Student: The target is a bacterial DnaJ domain protein, with this sequence: MVPPVAPAAAAPAPPPPPPGAAGKGSLDAGQAAELEARCAQLDQLDYFEVLRLPKDAPPAAIKKAFYAESRTYHPDRFYQLESKELKERVHELYKRVTEAYYVLRDDTKRKKYLADVTGPERAQKLRFTENSEAESKAAARKEHEEQIGTHPKGRQFYQLGASDFDAGRWSAAERNLKMALTYEPSNARYKEKLAEAKKKLEEEAKSKGDSFKIK

The starting minibinder is: MNLSKEEKEELEEEIFEKRIKLMDKDRKWIGSEKPNKLMWLKYILEDNGKLTEKELEVLEYIVEEVDKQ

Structure prediction before any mutation:
């Protein structure tokens, strides 16, 4: 019977503390007070404020801010502090910086989070939870389904028809879009695209007819 | 020995991406020890241009654990 845990082969010795950073981890009383003040504000801050960003920050700025903040407050910079309480607060600050990036790096999560913290429930929504993530995923799935339909076969034929349309294959586009409508007869997007394909076919037929009627 | 500038930057990016891979897989990794140590090793590499043998052993161990996820 194979044991349920991986073989105990050769896990490395506990990671050594980083030697260069440990030598610079000492804080005077003023620096410690500043760090404590930063940590104390943490429960009042949304993720944009944690990263010191405006709410319209672009993704590149979010990544850059994360790098800067995570480097500044990495717990291993403070390994040598005597205060256990302060070390725990630094760890929580770093965790919050990491959470901020996890949420703000994703367009869907960022949009939901921004709406939450600019609305009436800000105080309850400062942290992005598993429930927040589930709601974000459900909203994204619903938006996608509304955009291209809810029936799998309808979506498949719509995609084929849209591809044919983009390639100028108007007759193939019409056939595939009609097939999409057999699965979702009331889909407005399918109806609109089919009308476009029919218009292109009519324009093509007129052009060929005019061309063929040599005088 | 010291890595070329290009090799150093590639390793730094790989370390960062391994950390992100863990967090994308499961949010329980956010703020946990392995991802935190990956970022610390990245900062050591940035500052020193190299990792010691012990630091490389830790990096390899964590990368292997990430790749199992």
């Amino acid at each position: 019977m194979v044991p349920p845990v991986a073989p105990a082969a050769a896990a490395p010795a506990p990671p050594p503390p980083p030697p260069g950073a440990a030598g610079k981890g000492s804080l005077d009383a003023g620096q410690a007070a500043e760090l404590e003040a930063r940590c104390a504000q943490l429960d009042q801050l949304d993720y944009f404020e944690v990263l010191r960003l405006p709410k319209d920050a672009p993704p590149a700025a979010i990544k850059k801010a994360f790098y800067a903040e995570s480097r500044t407050y990495h717990p291993d910079r403070f390994y040598q502090l005597e205060s256990k309480e302060l070390k725990e607060r630094v760890h929580e600050l770093y965790k919050r910086v990491t959470e901020a990036y996890y949420v703000l790096r994703d367009d869907t999560k960022r949009k939901k989070y921004l709406a939450d913290v600019t609305g009436p429930e800000r105080a309850q929504k400062l942290r992005f939870t598993e429930n927040s993530e589930a709601e974000s995923k459900a909203a994204a799935r619903k938006e996608h389904e509304e955009q291209i339909g809810t029936h799998p076969k309808g979506r498949q034929f719509y995609q084929l028809g849209a591809s044919d349309f983009d390639a100028g294959r108007w007759s193939a586009a019409e056939r595939n879009l009609k097939m999409a409508l057999t699965y979702e007869p009331s889909n407005a997007r399918y109806k609109e695209k089919l009308a476009e394909a029919k218009k292109k076919l009519e324009e093509e037929a007129k052009s060929k007819g005019d061309s063929f009627k040599i005088k | 020995m010291n890595l070329s500038k290009e090799e150093k930057e590639e390793l730094e990016e790989e370390i960062f991406e391994k950390r992100i891979k863990l967090m994308d897989k499961d949010r329980k990794w956010i703020g946990s020890e392995k991802p935190n140590k990956l970022m610390w090793l990245k900062y050591i590499l940035e500052d020193n241009g190299k990792l010691t043998e012990k630091e490389l052993e830790v990096l390899e161990y964590i990368v292997e654990e990430v790749d199992k996820q």

Tutor: Every structure and binding outcome discussed here is a computational prediction, not a measurement.

Student: What does Y61M, in the binder's third helix, do?

Tutor: It ranks about level with the starting design, which remains the current lead. Y61 rests against target A11 and P12, while methionine finds no lasting partner. The binder shifts and its Y43 leaves target H74, so these contacts appear dispensable here.

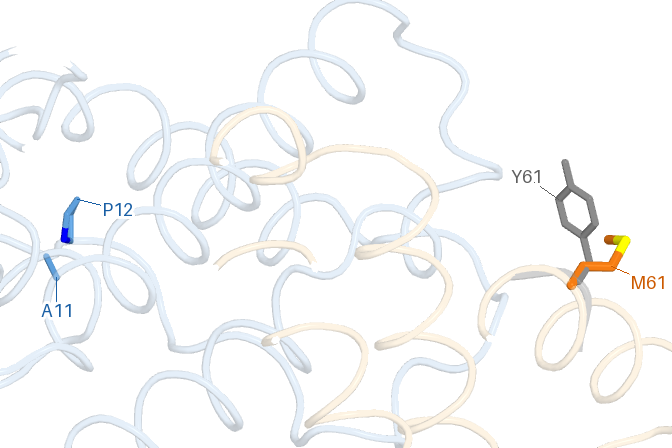
Y61M is shown with the old side chain in gray, the new one in orange, and target A11 and P12 in blue. Each close-up shows one of several predicted models, with close polar atoms joined by dashes; the discussion ignores those that don't recur across predictions.

Student: What about G31N + I44R, in the binder's loop and second helix respectively?

Tutor: The pair brings a predicted gain and becomes the current lead. G31's backbone hydrogen-bonds to target H91; asparagine instead bonds to the backbone of target K95 and lies against K95 and T98. The pose shifts, and binder R19 loses target F66. Position 44 has no consistent contact either way, but neither swap is isolated, so neither gets sole credit.

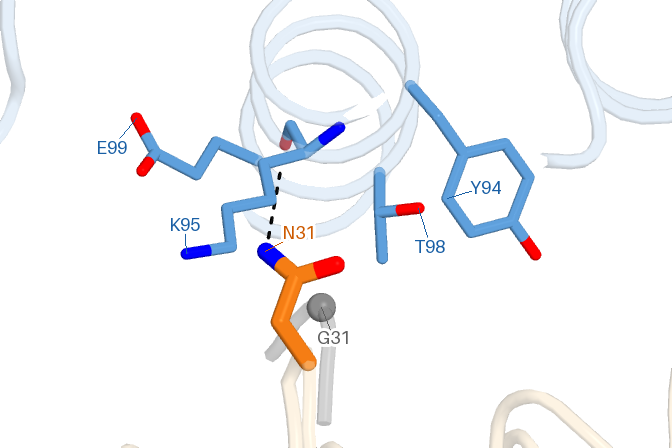
G31N is shown with target Y94, K95, T98 and E99.

Student: How does N36F, in the second helix, fare?

Tutor: It ranks far lower and is dropped. N36 touches target Y94 and hydrogen-bonds through its own backbone to target H74. The variant cannot be placed reliably on the target; perhaps a bulky ring does not fit where the backbone comes so close.

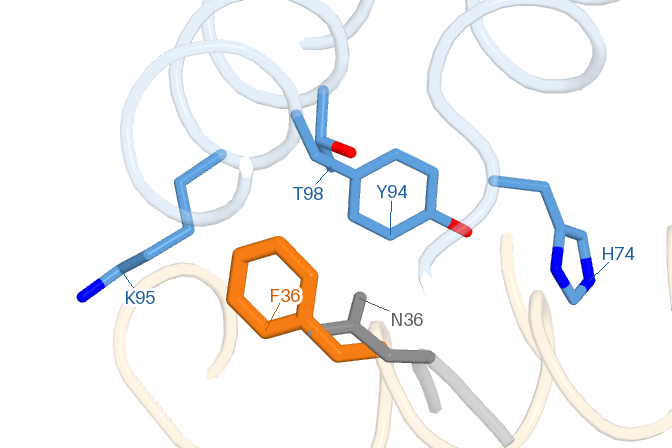
N36F is shown with target H74, Y94, K95 and T98.

Student: And E46D, further along that helix?

Tutor: That is a predicted loss, so E46 stays. Glutamate forms a salt bridge with target R71, whereas the aspartate variant has no dependable pose. The charge is unchanged, which suggests that glutamate's extra reach matters.

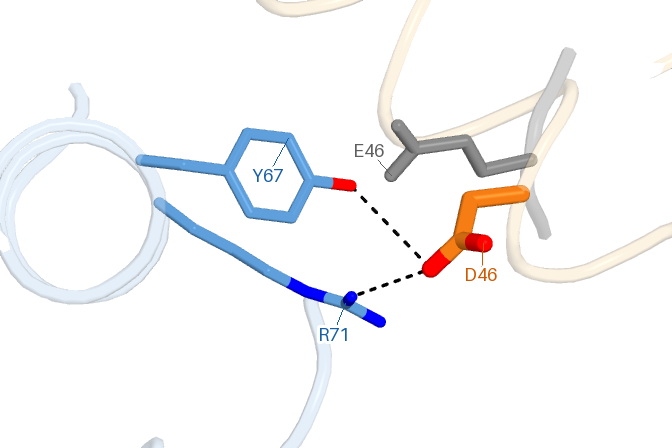
E46D appears beside target Y67 and R71.

Student: What happens with E13M in the first helix?

Tutor: It comes out far behind in the prediction and is set aside. E13 pairs with the positive charge of target K63, which neutral methionine cannot do. That may explain the loss, though the variant's placement is too uncertain to show new contacts.

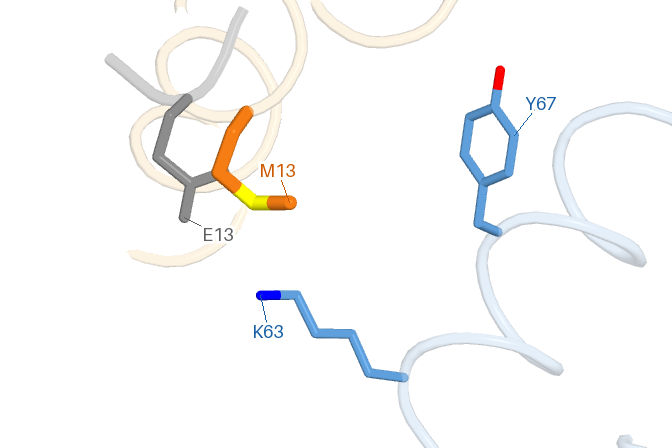
E13M appears beside target K63 and Y67.

Student: And M23V, in the same helix?

Tutor: This variant ranks higher and takes over as the current lead. Methionine lies against target Y101 and Y102, valine against Y102 alone. Meanwhile, binder N31 trades its hydrogen bond to the target's K95 backbone, and its packing on T98, for a hydrogen bond to T98. A compact hydrophobic group may sit more easily on this aromatic surface.

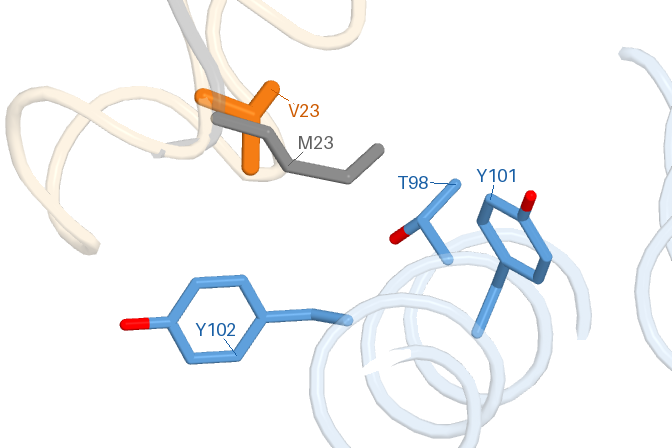
M23V is shown with target T98, Y101 and Y102.

Student: How does F16L, also in the first helix, compare?

Tutor: It gives a large predicted loss, so F16 is kept. The ring nestles among target K63, F66, Y67 and Y101, while the leucine variant yields no trustworthy arrangement. Leucine is hydrophobic too, but probably lacks the broad, flat face that suits those aromatic neighbors.

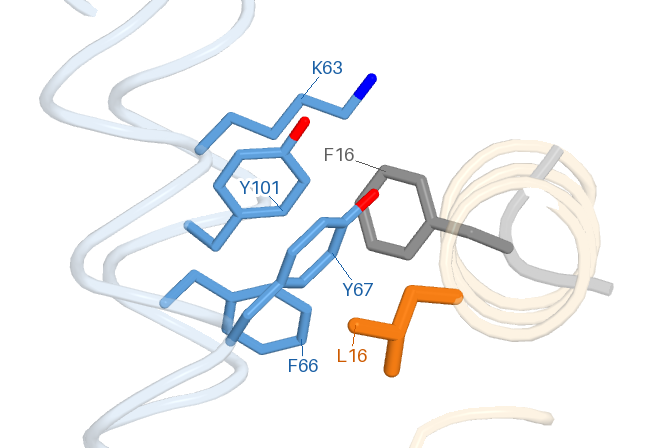
F16L is shown among target K63, F66, Y67 and Y101.

Student: What about N31G + N36H, in the loop and second helix?

Tutor: Together they rank far lower, and neither is kept. In the current lead, N31 contacts target K95 and T98, and N36 contacts target H74 and Y94; where the variant sits is unclear. The result echoes N36F, suggesting that rings fit poorly at 36, but the return to glycine could also contribute.

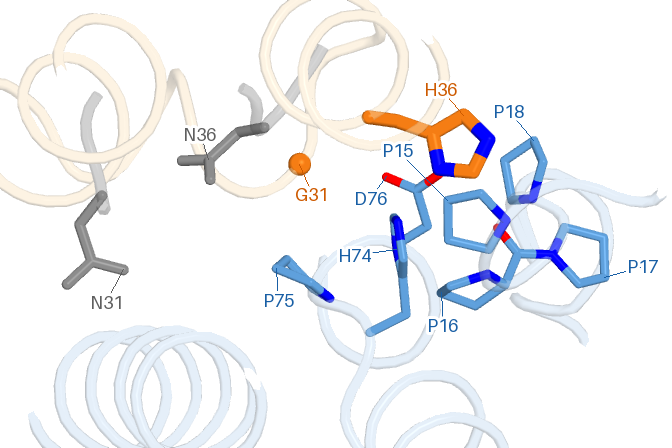
N31G + N36H is shown with target P15 to P18, H74, P75 and D76.

Student: What does D24E do in the first helix?

Tutor: The prediction puts it far behind, so D24 stays. Aspartate makes a salt bridge with target R105, and no reliable pose emerges with glutamate. The longer side chain may put the same charge in an awkward place.

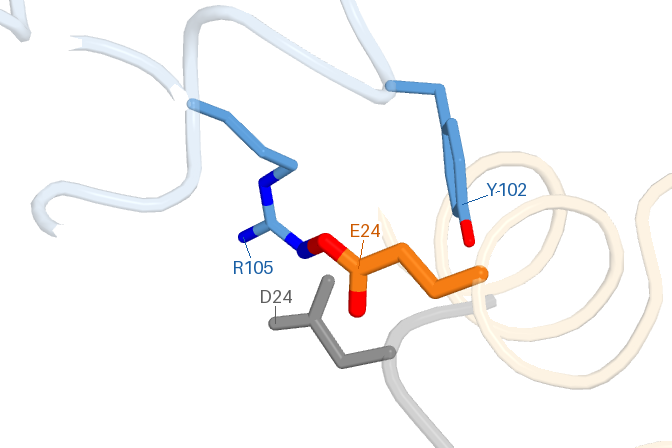
D24E appears with target Y102 and R105.

Student: And Y43I in the second helix?

Tutor: It comes out ahead in the prediction and is carried forward. Tyrosine touches only target R71 at this stage, whereas isoleucine touches both R71 and H74. The shorter, branched side chain seems to fit more snugly against this patch.

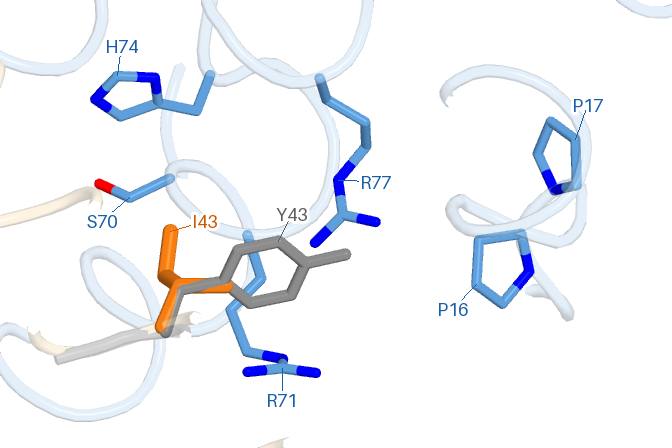
Y43I is shown with target residues including S70, R71, H74 and R77.

Student: What comes of F16W + E46W, across the first two helices?

Tutor: A large predicted loss, which leaves the current lead in place. F16 occupies the target patch around F66 and Y101, and E46 pairs with target R71; the variant has no convincing placement. Tryptophan might crowd the first site and cannot form the salt bridge at the second, but the effects cannot be separated.

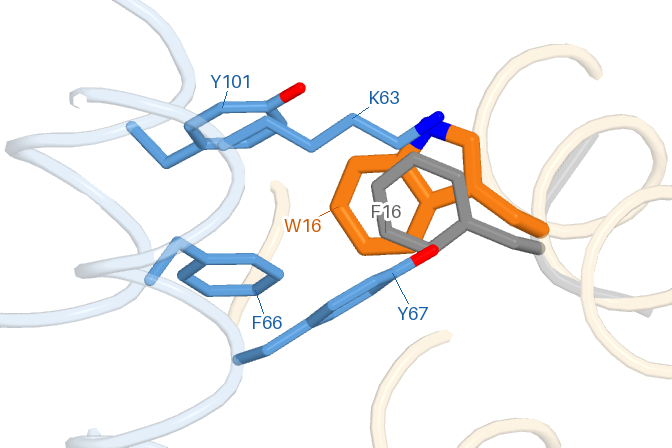
F16W is shown with target K63, F66, Y67 and Y101, with the variant laid onto the earlier design's pose.

Student: How about V58Y in the third helix?

Tutor: The ranking is essentially unchanged, and V58 remains. Neither side chain holds a stable contact with the target, so the larger ring apparently adds little to the interface.

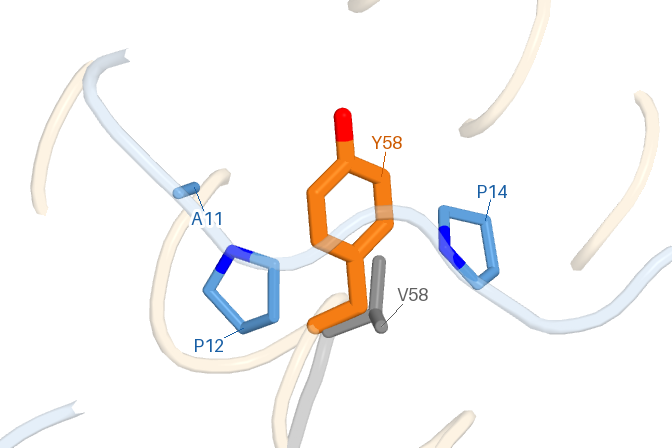
V58Y is shown with target A11, P12 and P14, with the old binder laid onto the new pose.

Student: What does I20N do, back in the first helix?

Tutor: It ranks higher, making this variant the current lead. Isoleucine lies against target Y101 and R105, while asparagine keeps only R105. The pose shifts, bringing binder M39 against target Y67, S70 and H74, while binder F16 loses target Y67 and binder N31 loses its hydrogen bond to target T98. The gain may come from this resettling, since asparagine itself adds no contact.

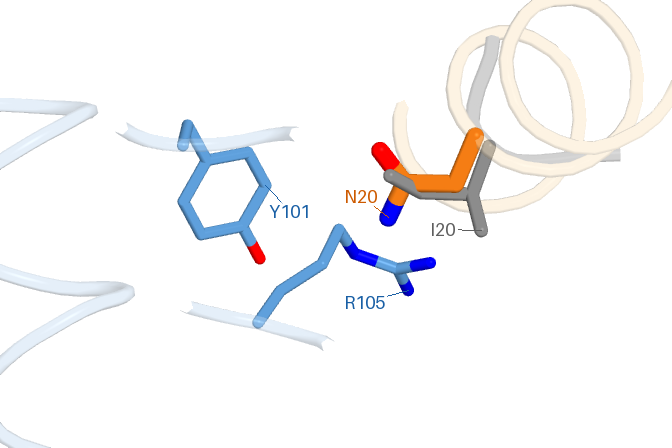
I20N appears beside target Y101 and R105.

Student: And W40E in the second helix?

Tutor: It falls far behind in the prediction, so W40 stays. Tryptophan covers target H74, D76 and R77. Glutamate loses R77 and puts a negative charge near D76, which probably repels it. In the shifted pose, binder R44 replaces binder K37 as the salt-bridge partner of target D76, and binder M39 leaves target S70 and H74.

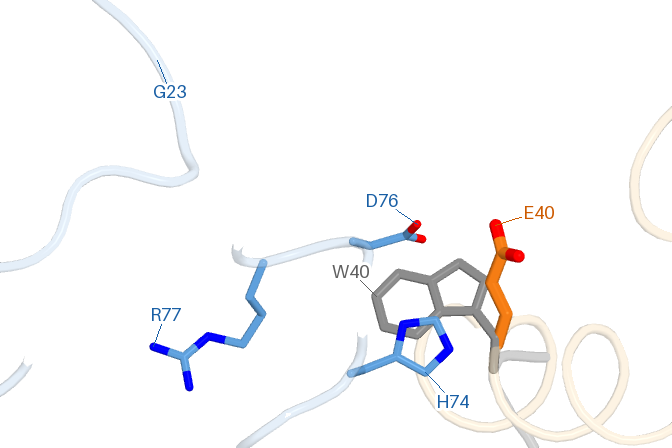
W40E is shown with target G23, H74, D76 and R77.

Student: How does N31W in the loop fare?

Tutor: It ranks lower and is not kept. Asparagine touches target K95; tryptophan does too, adding a hydrogen bond to that residue's backbone and contact with target E99. However, the binder shifts and its I43 loses target Y67. The local contacts do not explain the loss, so the cost may lie in that displacement.

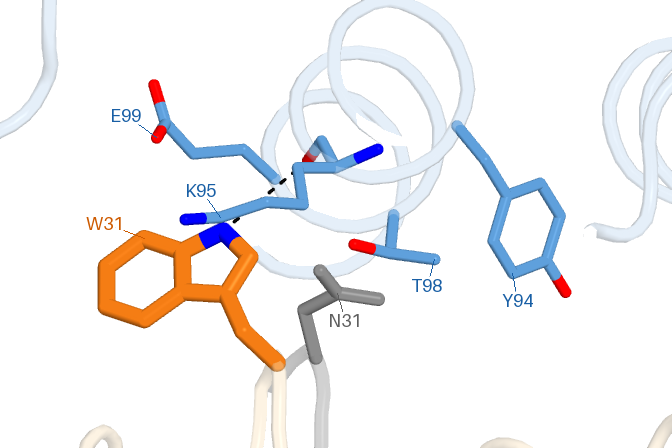
N31W is shown with target Y94, K95, T98 and E99.

Student: What about R19K + R27K, in the first helix and loop?

Tutor: The predicted loss is large, and both arginines stay. R27 lies against target Y102, T129 and E130, hydrogen-bonds to the backbones of F128 and T129, and forms a salt bridge with E133. Lysine there keeps none of this. The binder adopts a different pose, with position 19 moving from target F66 to Y102 and E133. Lysine probably cannot replace arginine's flat, hydrogen-bond-rich tip, although either swap could be responsible.

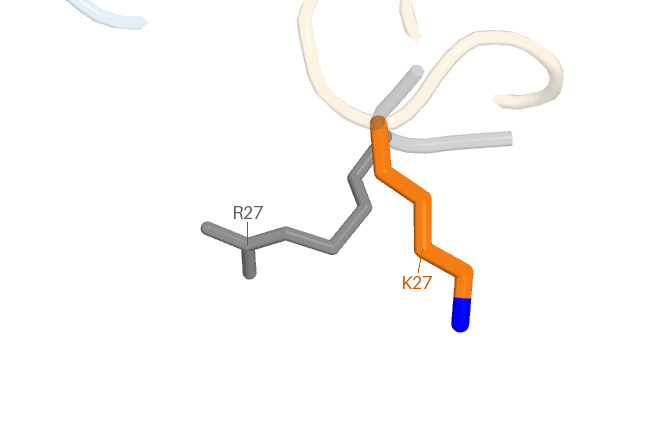
R27K is shown with the old binder laid onto the new pose and no target residue near enough to draw.

Student: Which design is best overall?

Tutor: The one carrying I20N + M23V + G31N + Y43I + I44R, which ranks far higher than the start and has a confidently predicted interface. Its sequence is: MNLSKEEKEELEEEIFEKRNKLVDKDRKWINSEKPNKLMWLKIRLEDNGKLTEKELEVLEYIVEEVDKQ

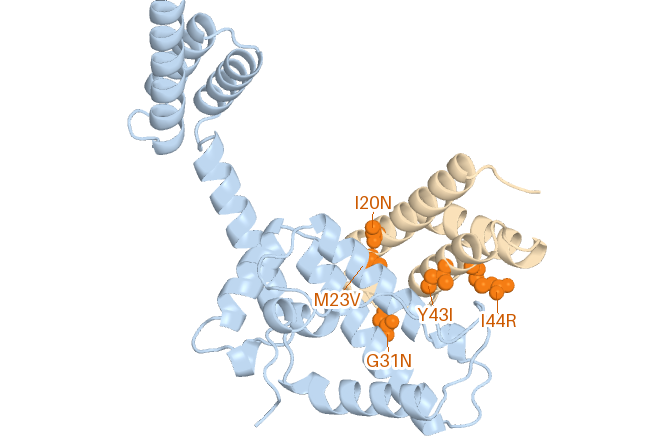
The final complex is shown with the target in pale blue, the binder in pale orange, and side chains that differ from the start as orange spheres.

Student: So what does this target want from a binder?

Tutor: The predictions favor hydrophobic side chains of particular sizes: phenylalanine at binder position 16 against target F66 and Y101, tryptophan at 40 over target H74, D76 and R77, and compact, branched residues at 23 and 43. Binder I30 and M39 add packing, though neither is varied. Asparagine is favored over the alternatives tried at 20, 31 and 36.

They also favor matched charges, with binder E13 facing target K63, binder D24 facing target R105, binder E46 and D47 facing target R71, and binder K37 facing target D76. Binder R27 appears to anchor the loop to the target's stretch from F128 to E133.

The predictions disfavor rings at binder position 36, tryptophan at 31, removing the charge at 13, and an acid at 40 beside target D76. Even swaps that preserve charge or hydrophobicity, such as D24E, E46D and F16L, bring predicted losses, so length and shape deserve as much care as chemical class.